Biochemist: What surface of the target does the binder cover?

Structural biologist: A patch of loops and neighbouring helices on a Sel1 repeat family protein from Alphaproteobacteria, with hydrophobic, polar and charged side chains. Every structure and binding effect we discuss is computed, not measured.

Biochemist: The target sequence is: MLYGSKSGLDTEESVVYNFNQLERRAKDLIKAGRSADAIKIYLFMADGDQSLDGGYLGERLGICYEAIGDLHAAKYWYGRAVEENPDVRLASAEARVRLGEVSIHDIVDLAGK

The binder, a nanobody numbered sequentially along its chain, starts as: QVQLVESGGGSVQAGGSLRLSCAASGRTSSVRSIAWFRQAPGKERENVAVIRLKAFFIYYAESVKGRFTISRDNAKNTVYLQMNSLKPEDTAVYYCAAKESPYGSFRYERSYKYWGQGTQVTVSS

In silico complex, binder last:
């Protein structure tokens, strides 16, 4: 990983990050049971990328949040992944079903009973 | 509004090196990433390497990782692809492409709006 310095508010940051290396590190952290640390890496990789790399980073964040038991965050990020690339993020769509994702309409109907 | 011109292609023996250049001009301030793609005869065009300008990340396809290096000269609006340890399977037309959209993966061909003309790389065994 390459680092540069940011000097002052008006200067461009000259730091270069290797996506492959950050991706590998985040995946290794997940394997080591450190998904909370992997989340920090994936959020950093997503900064300034509205597409979440075609939903890929959303899917990774969903996996991480699920692993640490934050199912609300997991559902949110899987949803963002599907929104960005529904034809490719099939695993995220399946994860939403597995986690009991229901429409707000369905939730309201159940509560009304 | 963004023009890209590739140069540096040619013929080389296996194990050799080449350096490709992609000179960008026009409204380059809106470009989010510059990528190299390649297309071998009879094959789909595939991503080789990407440099993301706004987040300033680099990425390599697995087939070229460790052999190819993407870099940028901001002063010249030029992106380079240093190709070392070349193999016959690297033979292809290499294209430079620029992505302006905030949407779509930086690795997908369809995310790129501006394309150069391509430069031939031939690696003989």
């Amino acid at each position: 990983m390459l680092y540069g310095s940011k000097s002052g508010l008006d200067t461009e940051e000259s730091v270069v990050y290797n996506f492959n290396q950050l991706e590998r590190r985040a995946k290794d952290l997940i394997k080591a049971g450190r998904s909370a640390d992997a989340i920090k890496i994936y959020l950093f990789m997503a900064d300034g990328d509205q597409s979440l790399d075609g939903g890929y980073l959303g899917e990774r964040l969903g996996i991480c949040y699920e692993a640490i038991g934050d199912l609300h965050a997991a559902k949110y990020w899987y949803g963002r992944a599907v929104e960005e690339n529904p034809d490719v993020r099939l695993a995220s769509a399946e994860a939403r079903v597995r986690l009991g994702e229901v429409s707000i309409h369905d939730i309201v109907d159940l509560a009304g009973k | 509004q963004v023009q890209l011109v590739e140069s540096g292609g040619g013929s080389v023996q296996a194990g050799g090196s080449l350096r490709l250049s992609c000179a960008a001009s026009g409204r380059t301030s809106s470009v989010r990433s510059i990528a190299w793609f390649r297309q071998a005869p009879g094959k789909e065009r595939e991503n080789v390497a990407v440099i993301r300008l706004k987040a300033f990340f680099i990425y390599y396809a697995e087939s070229v990782k460790g052999r190819f290096t993407i870099s940028r000269d901001n002063a010249k609006n030029t992106v380079y692809l240093q190709m070392n340890s070349l193999k016959p399977e690297d033979t292809a037309v290499y294209y430079c492409a620029a992505k302006e959209s905030p949407y779509g993966s930086f690795r997908y061909e369809r995310s790129y709006k501006y394309w150069g003309q391509g430069t031939q790389v031939t690696v003989s065994s």

Each step mutates the template, meaning the best design so far. The first is Pro102→Tyr in the binder's CDR3. The starting design has no reliable placement on the target, so the proline's contacts are unknown. Does predicted binding get worse or better?

Structural biologist: Worse, most likely. The variant has no reliable placement either, so contacts cannot tell us why.

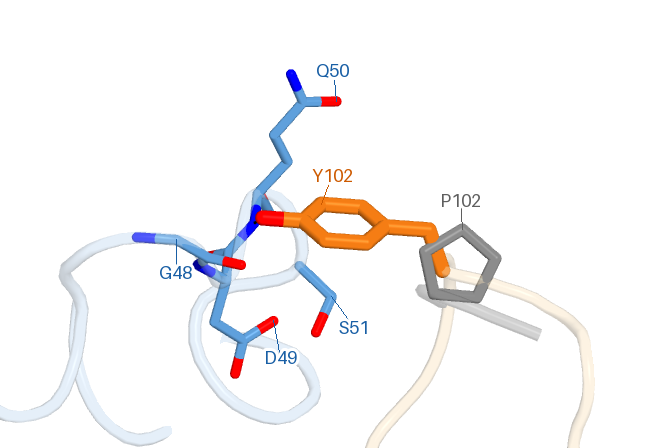
Pro102→Tyr with target Gly48, Asp49, Gln50 and Ser51; in close-ups the old side chain is gray, the new one orange and target residues blue. Throughout, dashed lines are the polar contacts of just the one model drawn; the description keeps to bonds found in a majority of the models.

Biochemist: Arg107→Asn removes a CDR3 charge whose partners are likewise unknown. Is the variant predicted to bind more tightly than the template?

Structural biologist: No; predicted binding is weaker. The pose remains uncertain, and the starting design stays as the template.

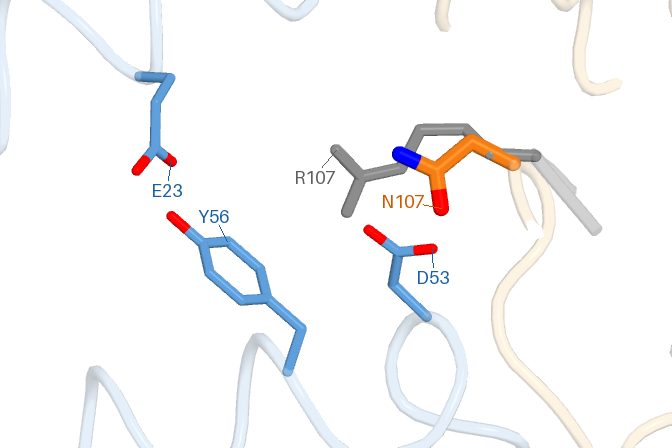
Arg107→Asn with target Glu23, Asp53 and Tyr56.

Biochemist: Tyr103→Arg and Phe106→Pro replace CDR3 aromatics with no established contacts. Is the pair expected to enhance or reduce affinity?

Structural biologist: It is expected to enhance it, and both mutations enter the template. A definite pose emerges, with Arg103 grazing target Gln50, Ser51 and Glu84, and Pro106 brushing Asp49, Ser51 and Asp53. Arginine may suit these acidic surroundings and proline may stiffen the loop, but neither can be credited alone.

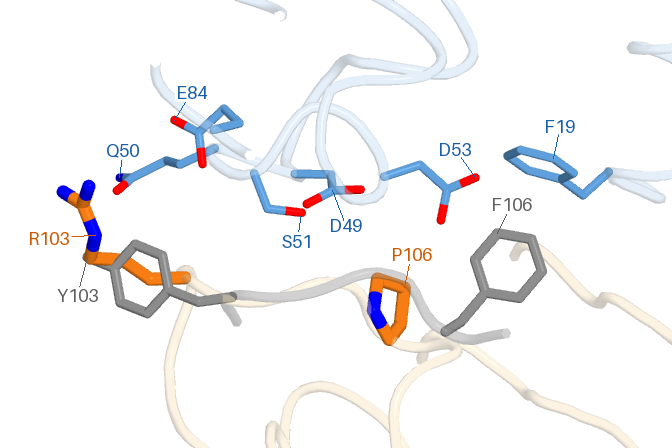
Tyr103→Arg and Phe106→Pro with target Asp49, Gln50, Ser51, Asp53 and Glu84.

Biochemist: Next come Phe57→Trp and Arg107→Thr. Phe57, in CDR2, rests against target Tyr17, Phe19, Leu22, Phe44 and Met45, while Arg107 forms a salt bridge with Asp53. Worse or better?

Structural biologist: Much worse, by the prediction, and the pose becomes unreliable. Tryptophan may crowd the hydrophobic patch, and threonine cannot make the salt bridge. Either could be responsible.

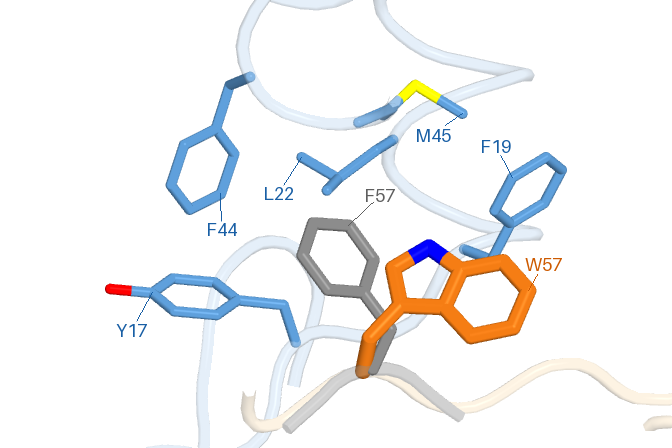
Phe57→Trp, with the variant laid onto the earlier design's pose, beside target Tyr17, Phe19, Leu22, Phe44 and Met45.

Biochemist: Tyr59, in CDR2, lies against target Phe19 and Asn20. Does Tyr59→Pro tighten predicted binding?

Structural biologist: No, it weakens it, and the binder's position becomes uncertain. Proline removes the aromatic ring and constrains the backbone, which may distort this stretch.

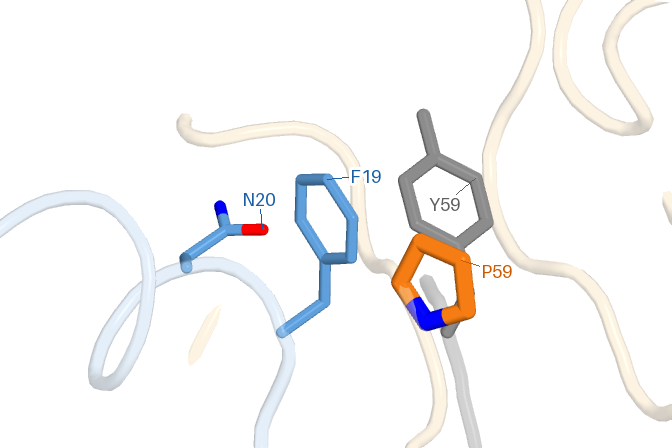
Tyr59→Pro with target Phe19 and Asn20.

Biochemist: Pro106 only skims target Asp49, Ser51 and Asp53. Is Pro106→Ile expected to raise or lower affinity?

Structural biologist: It is expected to lower it, with no dependable pose. Such light contacts explain little, so proline may matter through the shape it gives CDR3.

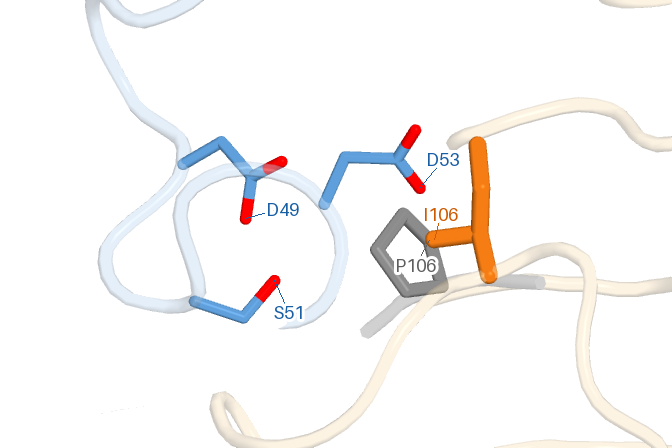
Pro106→Ile with target Asp49, Ser51 and Asp53.

Biochemist: Now Ile58→Leu with Tyr108→Val. Ile58, in CDR2, touches target Val16 and Asn18 and makes backbone-to-backbone hydrogen bonds with Tyr17 and Phe19. Tyr108, in CDR3, covers Gly54. Does binding get worse or better?

Structural biologist: Worse, most likely, and the placement is lost. Leucine branches differently and valine has much less reach than tyrosine, but this step cannot separate their effects.

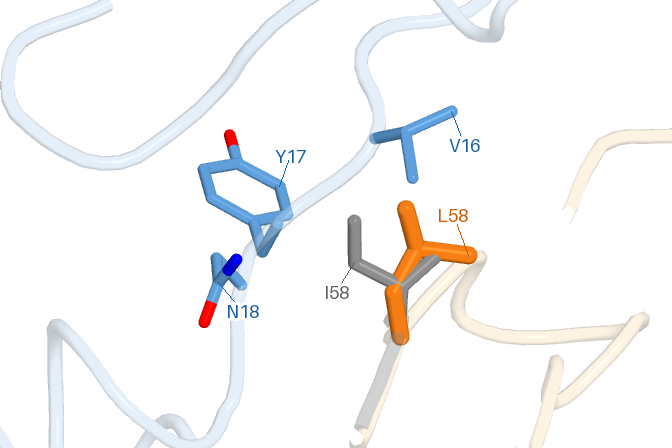
Ile58→Leu with target Val16, Tyr17 and Asn18.

Biochemist: Ile58→Trp and Tyr59→Asn change the adjacent residues that line target Val16 through Asn20. Is this variant predicted to bind more tightly?

Structural biologist: No, more weakly, without a settled pose. Tryptophan may be too bulky beside the paired backbones, or asparagine too small and polar to cover Phe19.

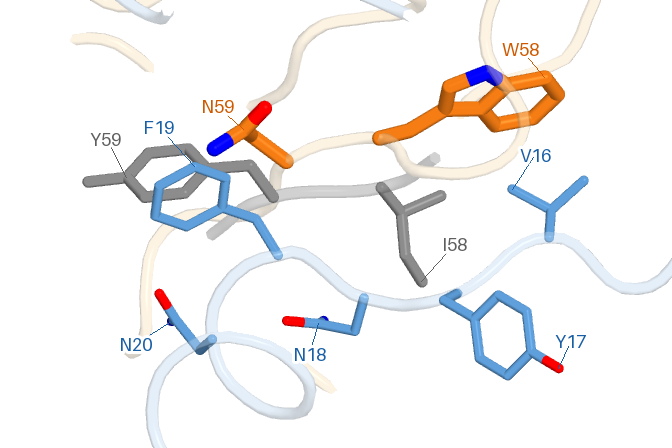
Ile58→Trp and Tyr59→Asn with target Val16, Tyr17, Asn18, Phe19 and Asn20.

Biochemist: Arg52, in CDR2, hydrogen-bonds to the backbone of target Met45 and Asp47, and Tyr59 meets Phe19 and Asn20. Are Arg52→Lys and Tyr59→Phe together expected to enhance or reduce affinity?

Structural biologist: They are expected to reduce it sharply, and no trustworthy pose remains. Lysine keeps the charge but lacks arginine's broad hydrogen-bonding group, while phenylalanine drops a hydroxyl. Either loss might matter.

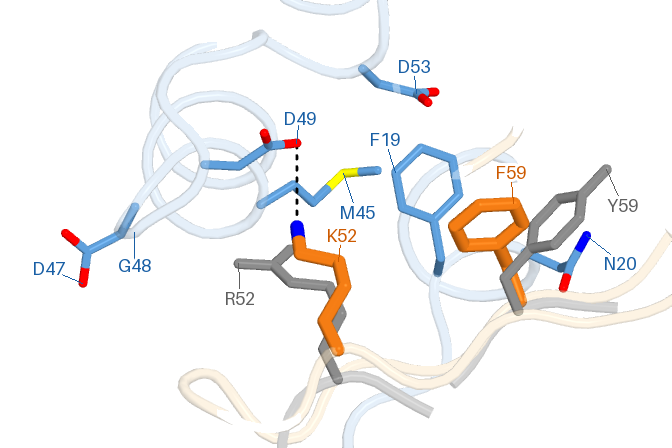
Arg52→Lys and Tyr59→Phe with target Phe19, Asn20, Met45 and Asp47.

Biochemist: What about Ile58→Tyr alone, where the isoleucine sits against target Val16 and Asn18? Worse or better?

Structural biologist: Far worse, most likely, with the pose unresolved. A large ring probably fits poorly here and may disrupt the backbone pairing with Tyr17 and Phe19.

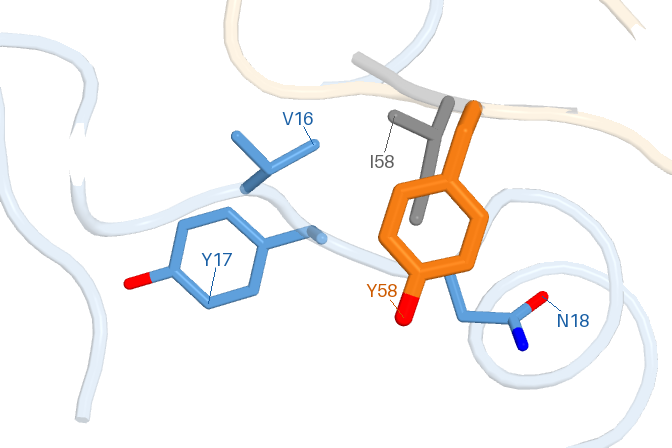
Ile58→Tyr with target Val16, Tyr17 and Asn18.

Biochemist: Arg103 has only glancing contact with target Gln50, Ser51 and Glu84. Does Arg103→Asn give tighter predicted binding?

Structural biologist: No; it gives weaker binding and an uncertain placement. Those contacts hardly account for it, though a positive charge may help at a distance from the target's acidic residues.

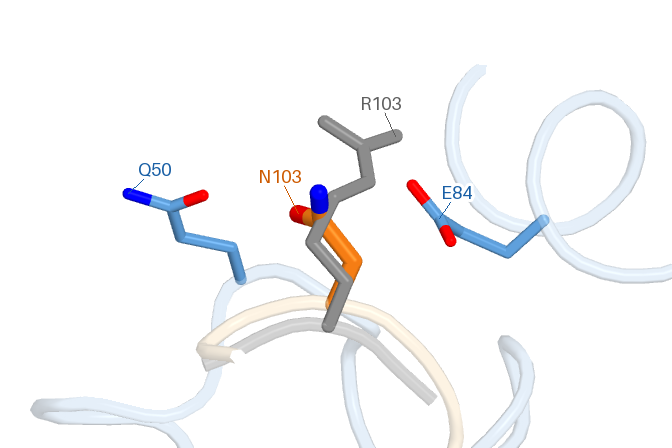
Arg103→Asn with target Gln50 and Glu84.

Biochemist: Ala55, in CDR2, just reaches target Tyr17 and Asp47. Is Ala55→Lys expected to raise or lower affinity?

Structural biologist: It is expected to raise it, so Lys55 joins the template. It lies along Tyr17, Phe44 and Asp47 and forms a salt bridge with Asp47. Its long hydrocarbon stem plausibly suits the aromatics while its tip meets the acid.

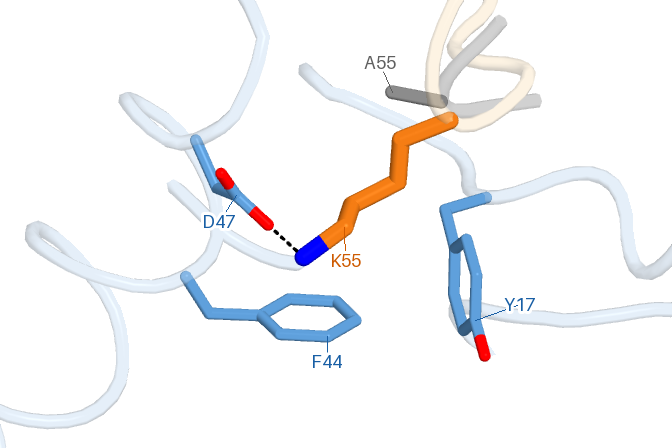
Ala55→Lys with target Tyr17, Phe44 and Asp47.

Biochemist: Phe57→Tyr adds a hydroxyl to the ring among target Tyr17, Phe19, Leu22, Phe44 and Met45. Does binding get worse or better?

Structural biologist: Much worse, most likely, and the binder no longer docks convincingly. The patch may offer the hydroxyl neither room nor a hydrogen-bond partner.

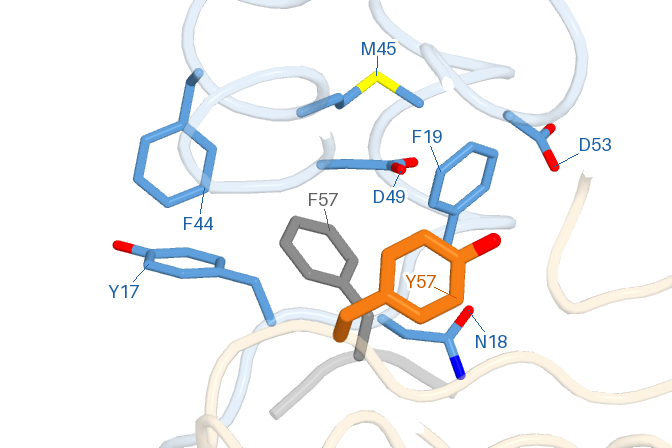
Phe57→Tyr with target Tyr17, Phe19, Phe44 and Met45.

Biochemist: Ser105, in CDR3, touches target Asp53 and hydrogen-bonds to it. Is the Ser105→Thr variant predicted to bind more tightly?

Structural biologist: No, less tightly. Threonine contacts Asp53 and Gly54, but its hydrogen bond goes to the Gly54 backbone instead. Binder Pro102 gains a backbone bond with Gln50, while Gly104 loses its bond to Ser51 and Lys55 leaves Tyr17. Binder Lys65 also moves away from the like-charged Arg24. The added methyl seems to shift the fit at a net cost.

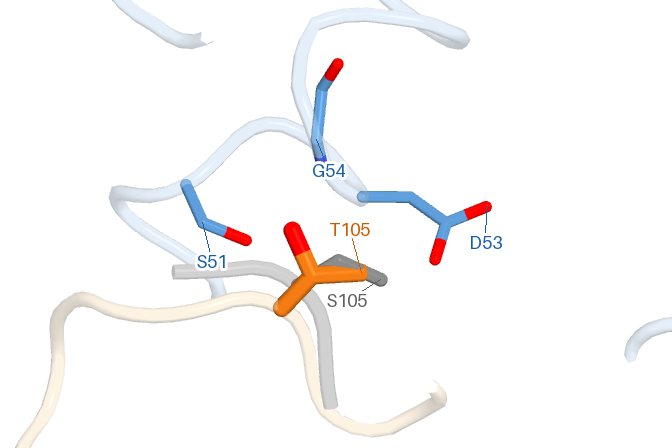
Ser105→Thr with target Ser51, Asp53 and Gly54.

Biochemist: Phe57→Met puts an unbranched chain where the ring meets target Tyr17, Phe19, Leu22, Phe44 and Met45. Is it expected to enhance or reduce affinity?

Structural biologist: It is expected to enhance it greatly, and Met57 goes into the template. It touches the same residues, so the list of contacts doesn't explain the gain. A flexible, nonpolar chain may fit more comfortably than a rigid ring, consistent with how the tyrosine and tryptophan variants fare.

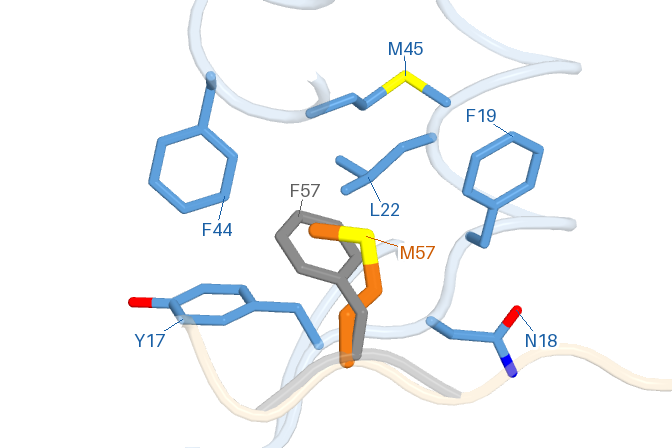
Phe57→Met with target Tyr17, Phe19, Leu22, Phe44 and Met45.

Biochemist: Arg52→Ser shortens the side chain that bonds to the backbone of target Met45 and Asp47. Worse or better?

Structural biologist: Far worse, most likely. Serine makes no lasting contact with the target. Binder Lys55 picks up hydrogen bonds to the Phe44 and Asp47 backbone, though it packs less against Asp47. That apparently cannot replace arginine's reach and bonding, which may also explain the earlier Lys52 variant.

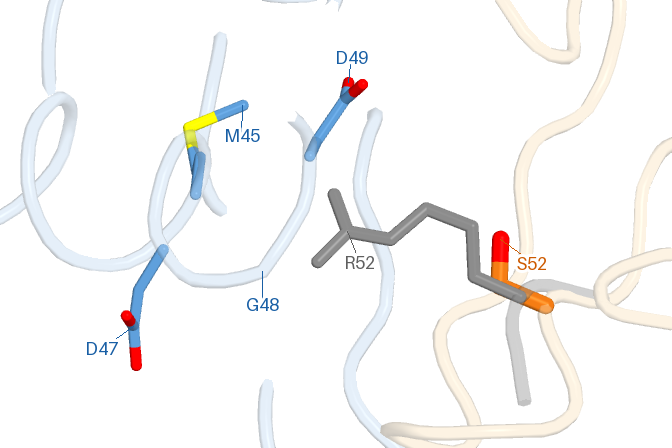
Arg52→Ser with target Met45, Asp47, Gly48 and Asp49.

Biochemist: Ile58→Leu now comes by itself. With isoleucine touching target Val16 and Asn18, does the swap tighten predicted binding?

Structural biologist: No; it weakens it. Leucine keeps Val16 and the backbone bonds to Tyr17 and Phe19 but loses Asn18, and binder Met57 loses Met45. Isoleucine's compact shape, branched near the backbone, probably suits this strand-like pairing better than leucine or the aromatics.

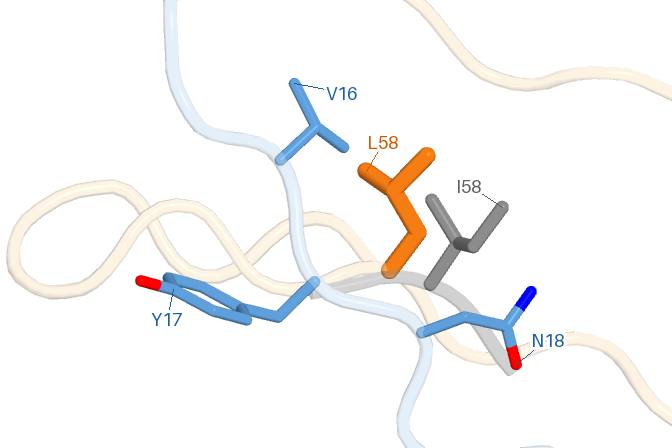
Ile58→Leu with target Val16, Tyr17 and Asn18.

Biochemist: Phe56, in CDR2, leans on target Val16 and pairs its backbone with Tyr17. Is Phe56→Asn expected to raise or lower affinity?

Structural biologist: It is expected to raise it, and the template takes Asn56. Asparagine keeps both interactions and adds a hydrogen bond to the Val15 backbone. Binder Lys55 gains a bond to the Phe44 backbone but loses packing against Asp47, and Met57 loses Leu22. The exposed target backbone seems to favor a small polar partner over a ring.

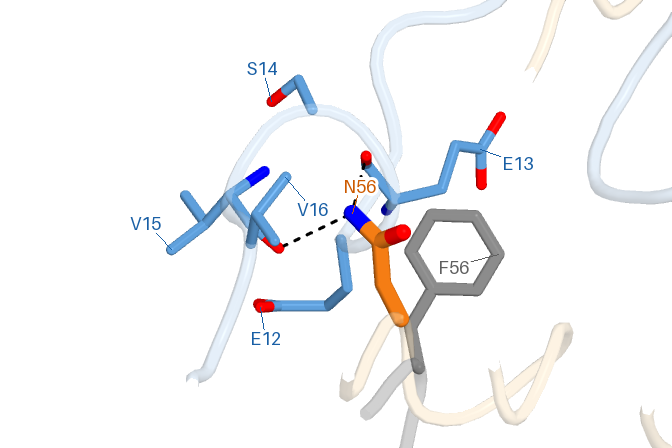
Phe56→Asn with target Ser14, Val15 and Val16.

Biochemist: Which design comes out best overall?

Structural biologist: The one carrying Ala55→Lys, Phe56→Asn, Phe57→Met, Tyr103→Arg and Phe106→Pro. It is predicted to bind far better than the start, with a confidently modelled interface.

Its sequence is: QVQLVESGGGSVQAGGSLRLSCAASGRTSSVRSIAWFRQAPGKERENVAVIRLKKNMIYYAESVKGRFTISRDNAKNTVYLQMNSLKPEDTAVYYCAAKESPRGSPRYERSYKYWGQGTQVTVSS

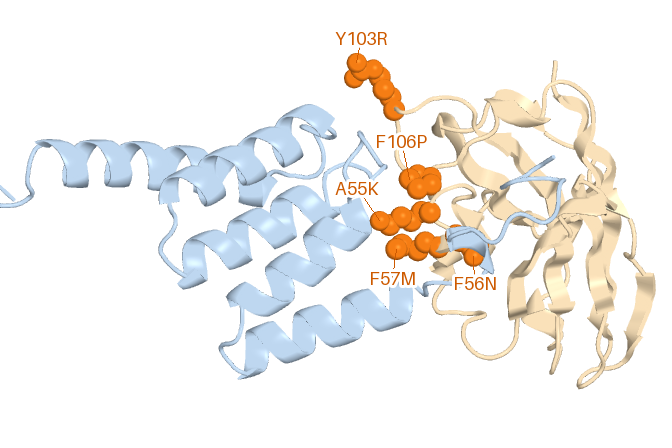
The whole final complex, with the target pale blue, the binder pale orange and side chains that differ from the start as orange spheres.

Biochemist: So what does this target want from a binder?

Structural biologist: The predictions favor a CDR2 that pairs its backbone with target Tyr17 and Phe19. Along it, they favor a small polar Asn56 reaching the Val15 backbone, a flexible nonpolar Met57 among Tyr17, Phe19, Phe44 and Met45, a β-branched Ile58 against Val16 and Asn18, and an aromatic Tyr59 over Phe19 and Asn20. Long, positive side chains suit the edge of that patch, with Arg52 bonding to the Met45 and Asp47 backbone and Lys55 forming a salt bridge with Asp47.

In CDR3, they favor a small hydroxyl from Ser105 and a positive charge from Arg107, both directed at target Asp53. Tyr108 covers Gly54 and bonds to Asn85, though it is never mutated alone. Arg103 and Pro106 appear worth keeping despite little direct contact.

On the binder, the predictions argue against larger or more polar rings at 57, aromatics at 58, proline at 59 and a short side chain at 52. Even conservative swaps, such as threonine at 105 or leucine at 58, weaken predicted binding.